The target was a DNA-binding helix-turn-helix protein from Leptospira.

Target sequence: MSELKTILKIIERRRSEIASELNDRDLLIQFIRSFVDLKRGNAADLARECKLPTSTISRIVTRTGAQPSLETILDVTEAVIKLQKMQ

Starting antibody Fv, with heavy (H:) and light (L:) chains each numbered sequentially: VH: EVQLVESGGGLVQPGGSLRLSCAASGLTINLNTMSWVRQAPGKGLEWVSVFLGVLGTYNADSVKGRFTISRDNSKNTLYLQMNSLRAEDTAVYYCARNYYRNAMDVWGQGTTVTVSS VL: DIQMTQSPSSLSASVGDRVTITCRASQSIYNDLNWYQQKPGKAPKLLIYAASSLQSGVPSRFSGSGSGTDFTLTISSLQPEDFAIYYCQEAYSGARQQTFGPGTKVDIK

Folding the sequences together gives this model.
Amino acid sequence: MSELKTILKIIERRRSEIASELNDRDLLIQFIRSFVDLKRGNAADLARECKLPTSTISRIVTRTGAQPSLETILDVTEAVIKLQKMQ
Amino acid sequence: EVQLVESGGGLVQPGGSLRLSCAASGLTINLNTMSWVRQAPGKGLEWVSVFLGVLGTYNADSVKGRFTISRDNSKNTLYLQMNSLRAEDTAVYYCARNYYRNAMDVWGQGTTVTVSS
Amino acid sequence: DIQMTQSPSSLSASVGDRVTITCRASQSIYNDLNWYQQKPGKAPKLLIYAASSLQSGVPSRFSGSGSGTDFTLTISSLQPEDFAIYYCQEAYSGARQQTFGPGTKVDIK
């Protein structure tokens, strides 16, 4: 495979991942919101589990202000799953 | 720069079938969230179906089991296969891209489907 | 399912008027609301996303406000090209379920 052919494949893969991120964020945020809205105190528990400020959880749920990276949203999503198993 | 062009509308009898096409330029159909939205004469907008790429497809309850959204990546074209058509399916059908905040920032011009005896 | 209502269903206004259109959701949707304009025989055009963010290329006389259940689209000084039907759309349910409001028709007086 030529170097150029390899570079072009990397570009296409990365553009595909960037494009899919918009929909992935929406679904992950919807999942996180469901947990936060289910019970008073869930946002605080989630912030504590993620070792994040409660303001960060609030920005994710309300979709206001500076949004965290996809990696942070994934970490928060995994924390929701963990906390749900403990309930 | 980004364009969506629908085609395939026409007159069809109740119970019939029709396939709509949405050809895209300036975006890759398989990499974007794409919707079909319809508008009956004199009525409002109604979401019909969505293509979420690898996460699959979803349909409104009013068309579930009758309509199927699909794509052909080699032609960069989205399809809506409409089966068991009814008079209430008469509408202009738009394809649109869902972008930031699920906002539909690009729309095609629409193609008209008329279901009549 | 989230139900969306709009008021008024129609209104008549003169060029230069301030026009206000409201949209109400059956439950809180935070700021997940988009606004569209549609002229006769044309496709809808995105005006506002996320309740208050102006889409690129949309004149600054359009503005959106609200959060939770009550949202407002305002046209500060109505122009001849603004006579159209305006739709809101909830974006809270994500792409898997999408709901538009019934529309508000803005006519020339």
């Amino acid at each position: 495979m030529s170097e150029l052919k390899t570079i072009l494949k990397i570009i296409e893969r990365r553009r595909s991942e960037i494009a899919s991120e918009l929909n992935d964020r929406d679904l992950l945020i919807q999942f996180i919101r469901s947990f936060v809205d289910l019970k008073r105190g869930n946002a605080a528990d989630l912030a504590r589990e993620c070792k994040l400020p409660t303001s960060t959880i609030s920005r994710i749920v309300t979709r206001t202000g500076a949004q965290p990276s996809l990696e942070t949203i994934l970490d928060v999503t995994e924390a929701v799953i963990k906390l749900q198993k403990m309930q | 720069e980004v364009q969506l062009v629908e085609s395939g509308g026409g007159l069809v009898q109740p119970g019939g079938s029709l396939r709509l096409s949405c050809a895209a330029s300036g975006l890759t159909i398989n990499l974007n969230t794409m919707s079909w939205v319809r508008q009956a004469p004199g009525k409002g907008l109604e979401w019909v179906s969505v293509f979420l790429g690898v996460l699959g497809t979803y349909n409104a309850d009013s068309v579930k089991g009758r309509f199927t959204i699909s794509r052909d990546n080699s032609k960069n074209t989205l399809y809506l296969q409409m089966n068991s058509l009814r008079a209430e399916d008469t509408a202009v059908y738009y394809c649109a891209r869902n972008y930031y905040r699920n906002a539909m920032d690009v729309w095609g011009q629409g193609t008209t489907v008329t279901v009549s005896s | 399912d989230i139900q969306m209502t709009q008021s008024p269903s129609s209104l008549s206004a003169s060029v230069g008027d301030r026009v206000t259109i409201t949209c109400r959701a059956s439950q809180s949707i935070y700021n997940d609301l988009n606004w569209y304009q549609q002229k006769p025989g044309k496709a809808p055009k995105l005006l506002i996303y996320a309740a208050s963010s102006l889409q690129s290329g949309v004149p600054s006389r359009f503005s959106g406000s609200g959060s939770g259940t009550d949202f407002t689209l305002t046209i500060s000084s109505l122009q001849p090209e603004d006579f159209a039907i305006y739709y809101c759309q909830e974006a809270y349910s994500g792409a898997r379920q999408q709901t538009f409001g019934p529309g508000t028709k803005v006519d020339i007086k």

All the structures and binding effects that follow were predictions, made by assessing computer-built interfaces rather than by measuring anything.

## Variant 1: leucine at H:101

If H:p.Arg101Leu was made, binding to the target was likely to be poorer. In the starting design, our first baseline, this CDR-H3 arginine lay against Arg63 in a target loop and hydrogen-bonded to its backbone. You might distrust two positive charges so close together, but arginines can stack, and leucine has no side-chain donor to offer a backbone. The variant could not be placed with confidence, so we can only infer that the old contacts were worth more than the repulsion cost.

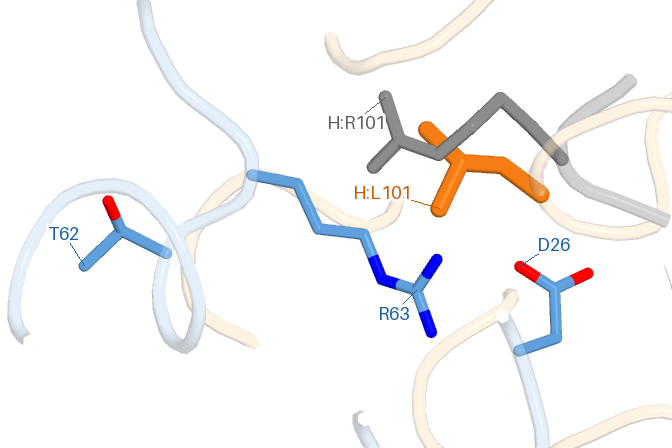
H:p.Arg101Leu is shown near target Asp26, Thr62 and Arg63, with the old side chain in gray, the new one in orange and the target's residues in blue. Throughout, dashed lines are the polar contacts of just the one model drawn; a bond that most other predictions lack is treated as absent in the text.

## Variant 2: tyrosine at H:101

Carrying H:p.Arg101Tyr, the modelled complex appeared less stable than the baseline. Tyrosine can both stack on an arginine and donate a hydrogen bond, yet no reliable pose emerged here either. Taken with the leucine, this suggested that arginine's long, flexible reach or its charge suited the spot beside target Arg63. We kept H:Arg101.

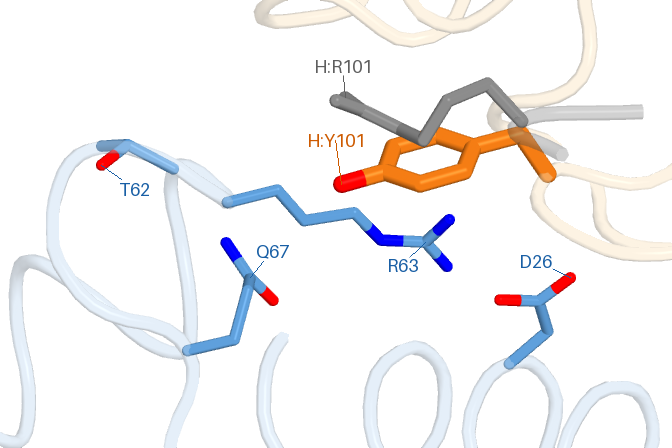
H:p.Arg101Tyr is shown with target Asp26, Thr62, Arg63 and Gln67.

## Variant 3: asparagine at L:32

Predicted affinity for the target after L:p.Asp32Asn was reduced. The aspartate, in CDR-L1, had formed a salt bridge with Arg33 on a target helix, and its replacement left the binding geometry uncertain. Asparagine is almost the same size and shape but is neutral, which made the negative charge the likeliest thing to have been missed. The aspartate stayed.

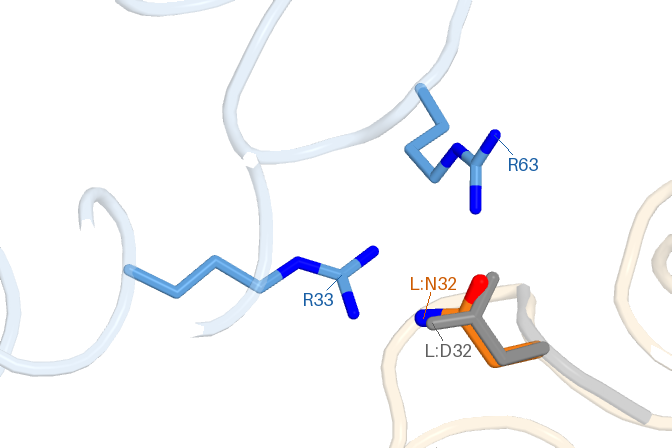
L:p.Asp32Asn is shown with target Arg33 and Arg63, the variant laid onto the earlier design's pose.

## Variant 4: changes at H:52 and H:102

From what the model said, H:p.Leu52Phe together with H:p.Asn102Gly likely diminished binding. H:Leu52, in CDR-H2, had only grazed target Asn23, and H:Asn102, in CDR-H3, had only grazed target Asp26. The variant settled into no convincing arrangement. A bulkier ring might have crowded the surface, or glycine might have loosened its loop, but with both made at once we could blame neither, and neither was kept.

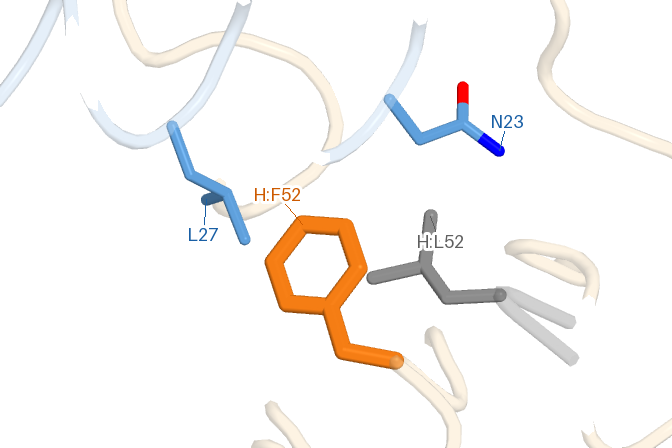
H:p.Leu52Phe is shown with target Asn23 and Leu27.

## Variant 5: leucine at L:92

L:p.Tyr92Leu in the binder was expected to lower affinity for the target. This CDR-L3 tyrosine had rested on target Arg33, the same residue that L:Asp32 engaged. A flat aromatic face is a good partner for arginine, and a branched leucine is a poor imitation of one. That was one possible reason, although with no dependable structure for the variant, an effect on the loop's shape was just as conceivable. The baseline stood.

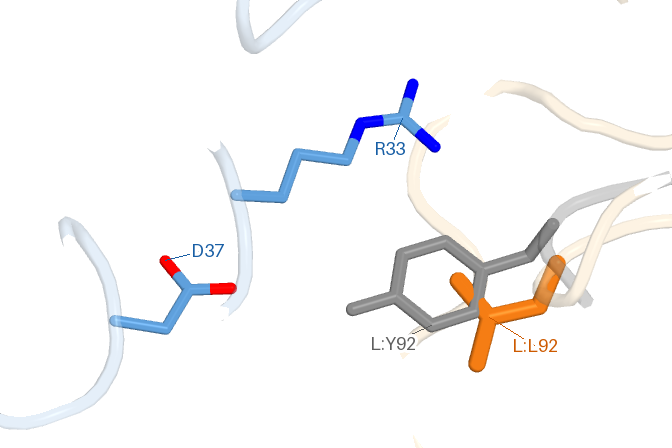
L:p.Tyr92Leu is shown with target Arg33 and Asp37, the variant superposed on the earlier design's pose.

## Variant 6: changes at H:33 and L:31

If H:p.Thr33Tyr and L:p.Asn31Gln were both made, binding was likely to be weaker. H:Thr33, in CDR-H1, had brushed target Asn23, while L:Asn31, in CDR-L1, had sat lightly against target Thr62, Arg63 and Thr64. Both substitutions lengthened a side chain, perhaps where there was little room. The model could not position the variant confidently, the two effects could not be separated, and the pair was dropped.

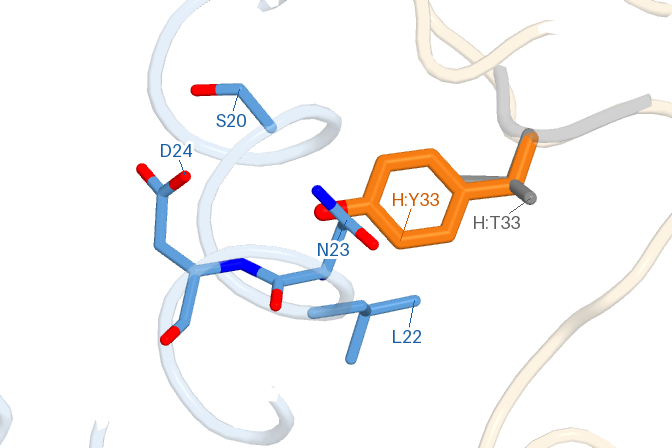
H:p.Thr33Tyr is shown with target Ser20, Leu22, Asn23 and Asp24, the variant overlaid on the earlier design's pose.

## Variant 7: serine at L:31

Carrying L:p.Asn31Ser, the predicted complex looked less stable than the baseline. Here the position changed alone, to something shorter, and again the pose was unresolved. The asparagine's faint contact with target Thr62, Arg63 and Thr64 did not really explain the loss. Its particular length may have suited that stretch, which would also fit the glutamine tried before. We stayed with asparagine.

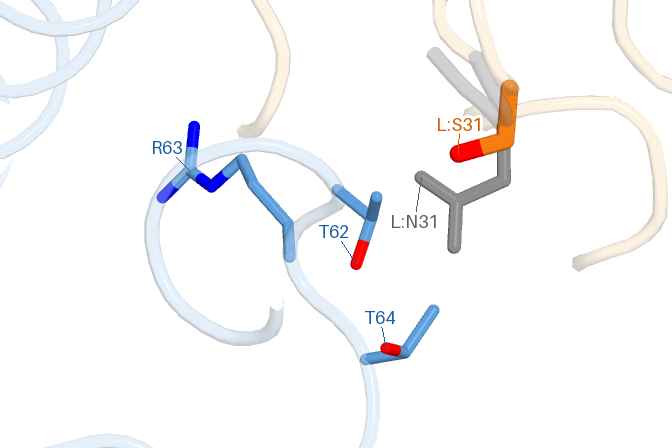
L:p.Asn31Ser is shown with target Thr62, Arg63 and Thr64.

## Variant 8: leucine at H:99

Computed affinity after H:p.Tyr99Leu was reduced. In CDR-H3, H:Tyr99 and its neighbour H:Tyr100 had both pressed against target Leu22. Leucine against leucine sounds reasonable, but it gave no trustworthy placement. Being hydrophobic was apparently not enough, and the ring's breadth may have been needed to cover that residue. The tyrosine remained.

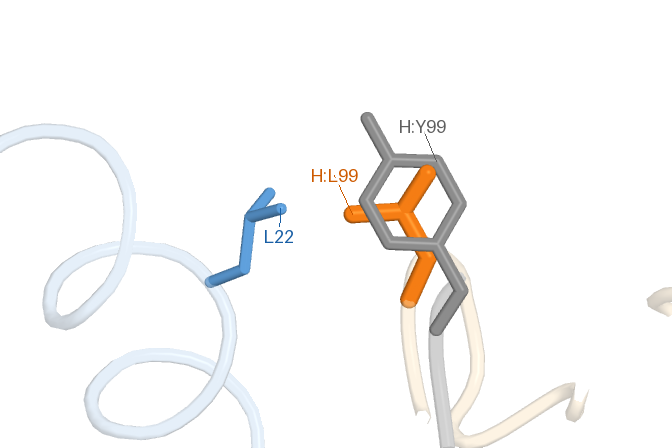
H:p.Tyr99Leu is shown with target Leu22.

## Variant 9: asparagine at L:93

According to the model, L:p.Ser93Asn likely enhanced binding. The serine, in CDR-L3, had hardly reached Gln30 on the target's helix, whereas the asparagine lay against it and formed a hydrogen bond. Amides pair well because each has a donor and an acceptor, and the extra length plausibly closed the gap.

Elsewhere, H:Asn102 gained a hydrogen bond to target Asp26, and L:Tyr92 came away from target Arg33, so that ring contact was evidently not indispensable. This variant became the baseline.

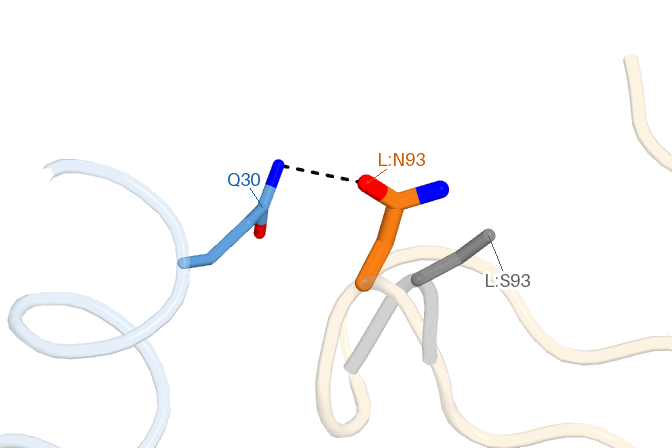
L:p.Ser93Asn is shown with target Gln30.

## Variant 10: changes at H:31 and L:95

H:p.Leu31Tyr with L:p.Ala95Pro was expected to raise affinity for the target. In CDR-H1, the tyrosine sat against target Ser16, as the leucine had. In CDR-L3, the alanine had made no consistent contact, and the proline just reached target Asn23 and Leu27. The backbone of L:Tyr92 picked up a hydrogen bond to target Gln30, while H:Asn102 lost its bond to target Asp26.

Proline might have steadied its loop, and tyrosine might have covered more of the helix, but neither was tested alone. Both were carried into the new baseline, alongside L:Asn93.

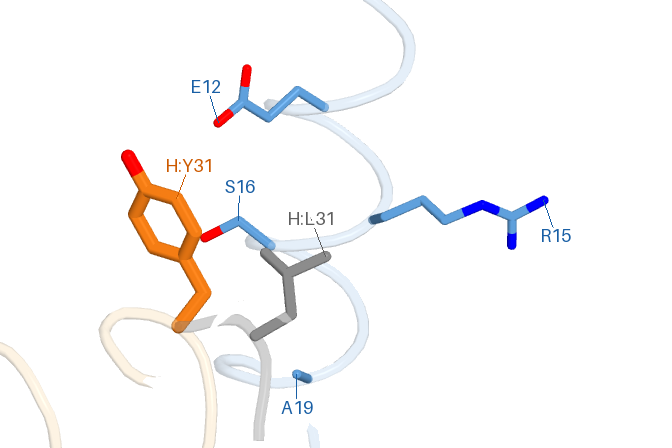
H:p.Leu31Tyr is shown with target Glu12, Arg15, Ser16 and Ala19.

## Variant 11: serine at L:96

If L:p.Arg96Ser was made, binding was likely to be much poorer. This CDR-L3 arginine had leaned on target Leu27, a reminder that arginine has a substantial hydrocarbon stem behind its charge. Serine kept no lasting contact with the target, and a hydrogen bond from the L:Gly94 backbone to target Gln30 also disappeared. The long side chain therefore seemed both to cover the leucine and to help seat the loop. It was retained.

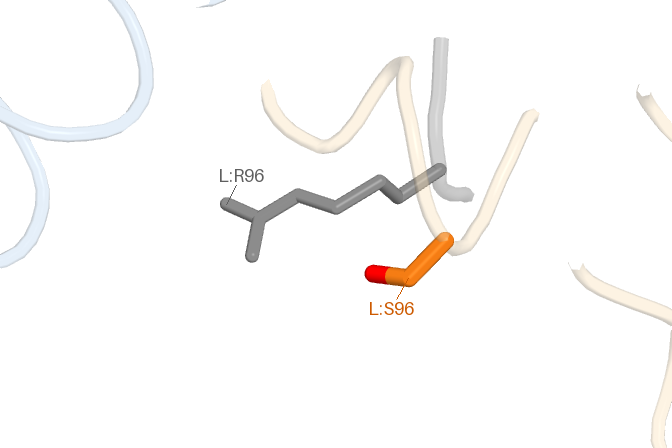
L:p.Arg96Ser is shown with the old binder laid onto the new pose, and no target residue is close enough to be drawn.

## Variant 12: changes at H:33 and H:52

Carrying H:p.Thr33Gln and H:p.Leu52Lys, the modelled complex appeared far less stable than the baseline. The original residues had each just skimmed target Asn23. Now the glutamine nestled against Asn23 and the lysine against target Leu27. The H:Arg101 backbone also gained a hydrogen bond to target Asp26, and L:Tyr92 returned to target Arg33.

But look at what went. L:Arg96 left target Leu27, and the L:Gly94 backbone lost its bond to target Gln30, the same losses as in the previous variant. The longer side chains may have displaced CDR-L3, although we could not assign that to either one. The pair was discarded.

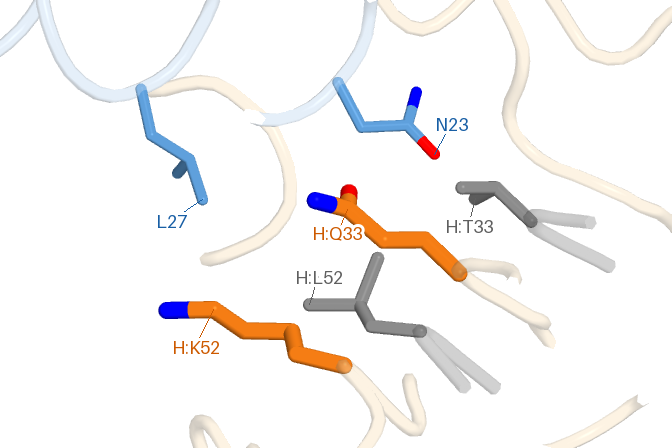
H:p.Thr33Gln and H:p.Leu52Lys are shown with target Asn23 and Leu27.

## Variant 13: aspartate at H:99

Predicted affinity after H:p.Tyr99Asp was sharply reduced. The ring that had covered target Leu22 gave way to a short, charged group, and the model found no credible way to seat the binder. A carboxylate is costly to strip of water and gets little back from a leucine. Together with the earlier leucine substitution, this pointed to a need for a broad, largely nonpolar face, and H:Tyr99 stayed.

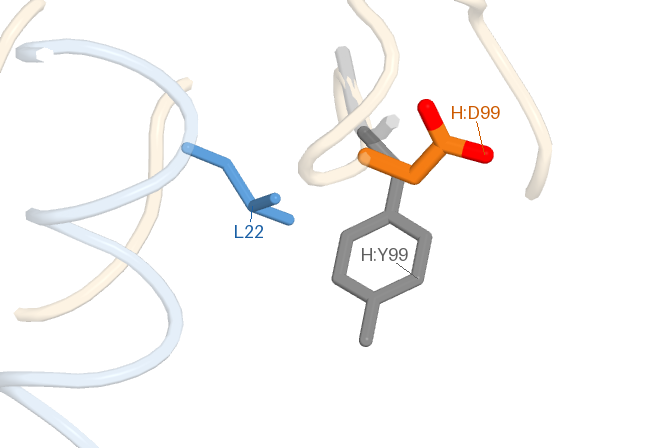
H:p.Tyr99Asp is shown with target Leu22, the variant placed onto the earlier design's pose.

## Variant 14: alanine at H:98

Going by the model, H:p.Asn98Ala likely strengthened binding. Neither residue at this CDR-H3 position touched the target consistently, so direct contact could not account for it. The differences lay elsewhere: H:Tyr31 shifted from target Ser16 to Arg15, H:Asn102 regained its hydrogen bond to target Asp26, and L:Pro95 closed onto target Asn23. A smaller residue near the base of the loop may have let the binder settle differently. The alanine joined the baseline.

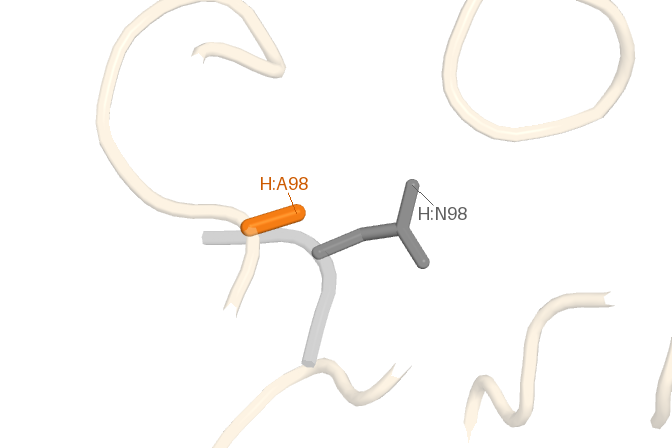
H:p.Asn98Ala is shown, with no target residue near enough to be drawn.

## Variant 15: serine at L:30

L:p.Tyr30Ser was expected to lower affinity for the target greatly. This CDR-L1 tyrosine had lain across target Arg33, Val61 and Thr62 while hydrogen-bonding to target Asp37. With serine, no well-defined complex was obtained. Serine keeps a hydroxyl, but presumably it could neither carry that group out to the aspartate nor replace the ring's surface. The substitution was not kept.

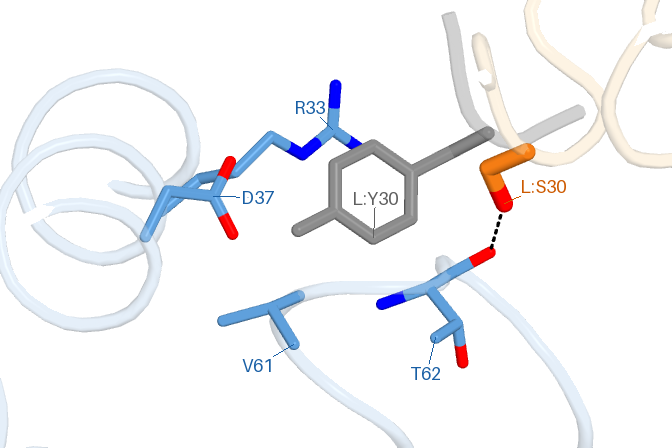
L:p.Tyr30Ser is shown with target Arg33, Asp37, Val61 and Thr62.

## What the target asked for

The best design was variant 14, carrying H:p.Leu31Tyr, H:p.Asn98Ala, L:p.Ser93Asn and L:p.Ala95Pro. It was predicted to bind far better than the start, with moderate confidence in its interface.

Final sequence: VH: EVQLVESGGGLVQPGGSLRLSCAASGLTINYNTMSWVRQAPGKGLEWVSVFLGVLGTYNADSVKGRFTISRDNSKNTLYLQMNSLRAEDTAVYYCARAYYRNAMDVWGQGTTVTVSS VL: DIQMTQSPSSLSASVGDRVTITCRASQSIYNDLNWYQQKPGKAPKLLIYAASSLQSGVPSRFSGSGSGTDFTLTISSLQPEDFAIYYCQEAYNGPRQQTFGPGTKVDIK

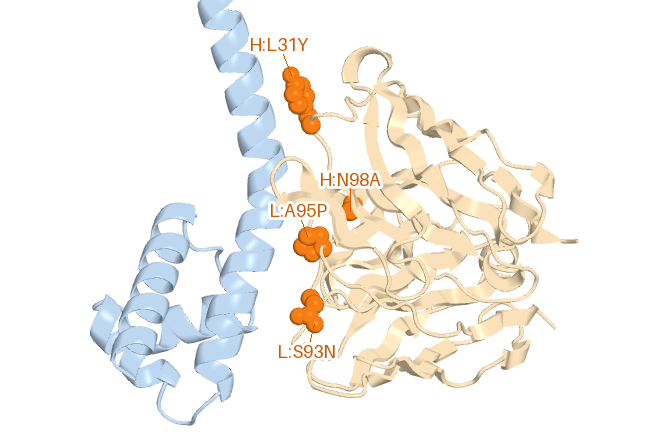
The whole final complex is shown with the target in pale blue, the binder in pale orange and the side chains that differ from the start as orange spheres.

So what did the predictions favor? First, they favored aromatic rings on the target's helices: L:Tyr30 across Arg33, Val61 and Thr62 with its hydroxyl at Asp37, and H:Tyr99 beside the untested H:Tyr100 on Leu22. H:Tyr31 ended up against target Arg15 and Ala19, hydrogen-bonded to Glu12, although its own contribution was never isolated. They also favored a negative charge at L:32 for target Arg33, and arginine at H:101 against target Arg63 despite the like charges.

Next, they favored a closely seated CDR-L3. In the final model, L:Pro95 met target Asn23 and Leu27, the long L:Arg96 covered Leu27, and target Gln30 hydrogen-bonded to L:Arg96 and to the backbones of L:Tyr92 and L:Gly94. Asparagine was preferred to serine at L:93, though its own bond to Gln30 was not among the final contacts. Modest polar side chains completed the interface, with H:Thr33 bonding to target Asn23, H:Asn102 to Asp26 and L:Asn31 to the Arg63 backbone, and a small alanine was preferred behind the scenes at H:98.

What the predictions argued against was shrinking L:Tyr30, L:Asn31, L:Tyr92, L:Arg96 or H:Tyr99, neutralizing L:Asp32 or H:Arg101, and putting a carboxylate against target Leu22. More tentatively, since these changes came only in pairs, they discouraged larger side chains at H:33 and H:52. Above all, they favored additions that left the binder's hold on target Leu27 and Gln30 undisturbed.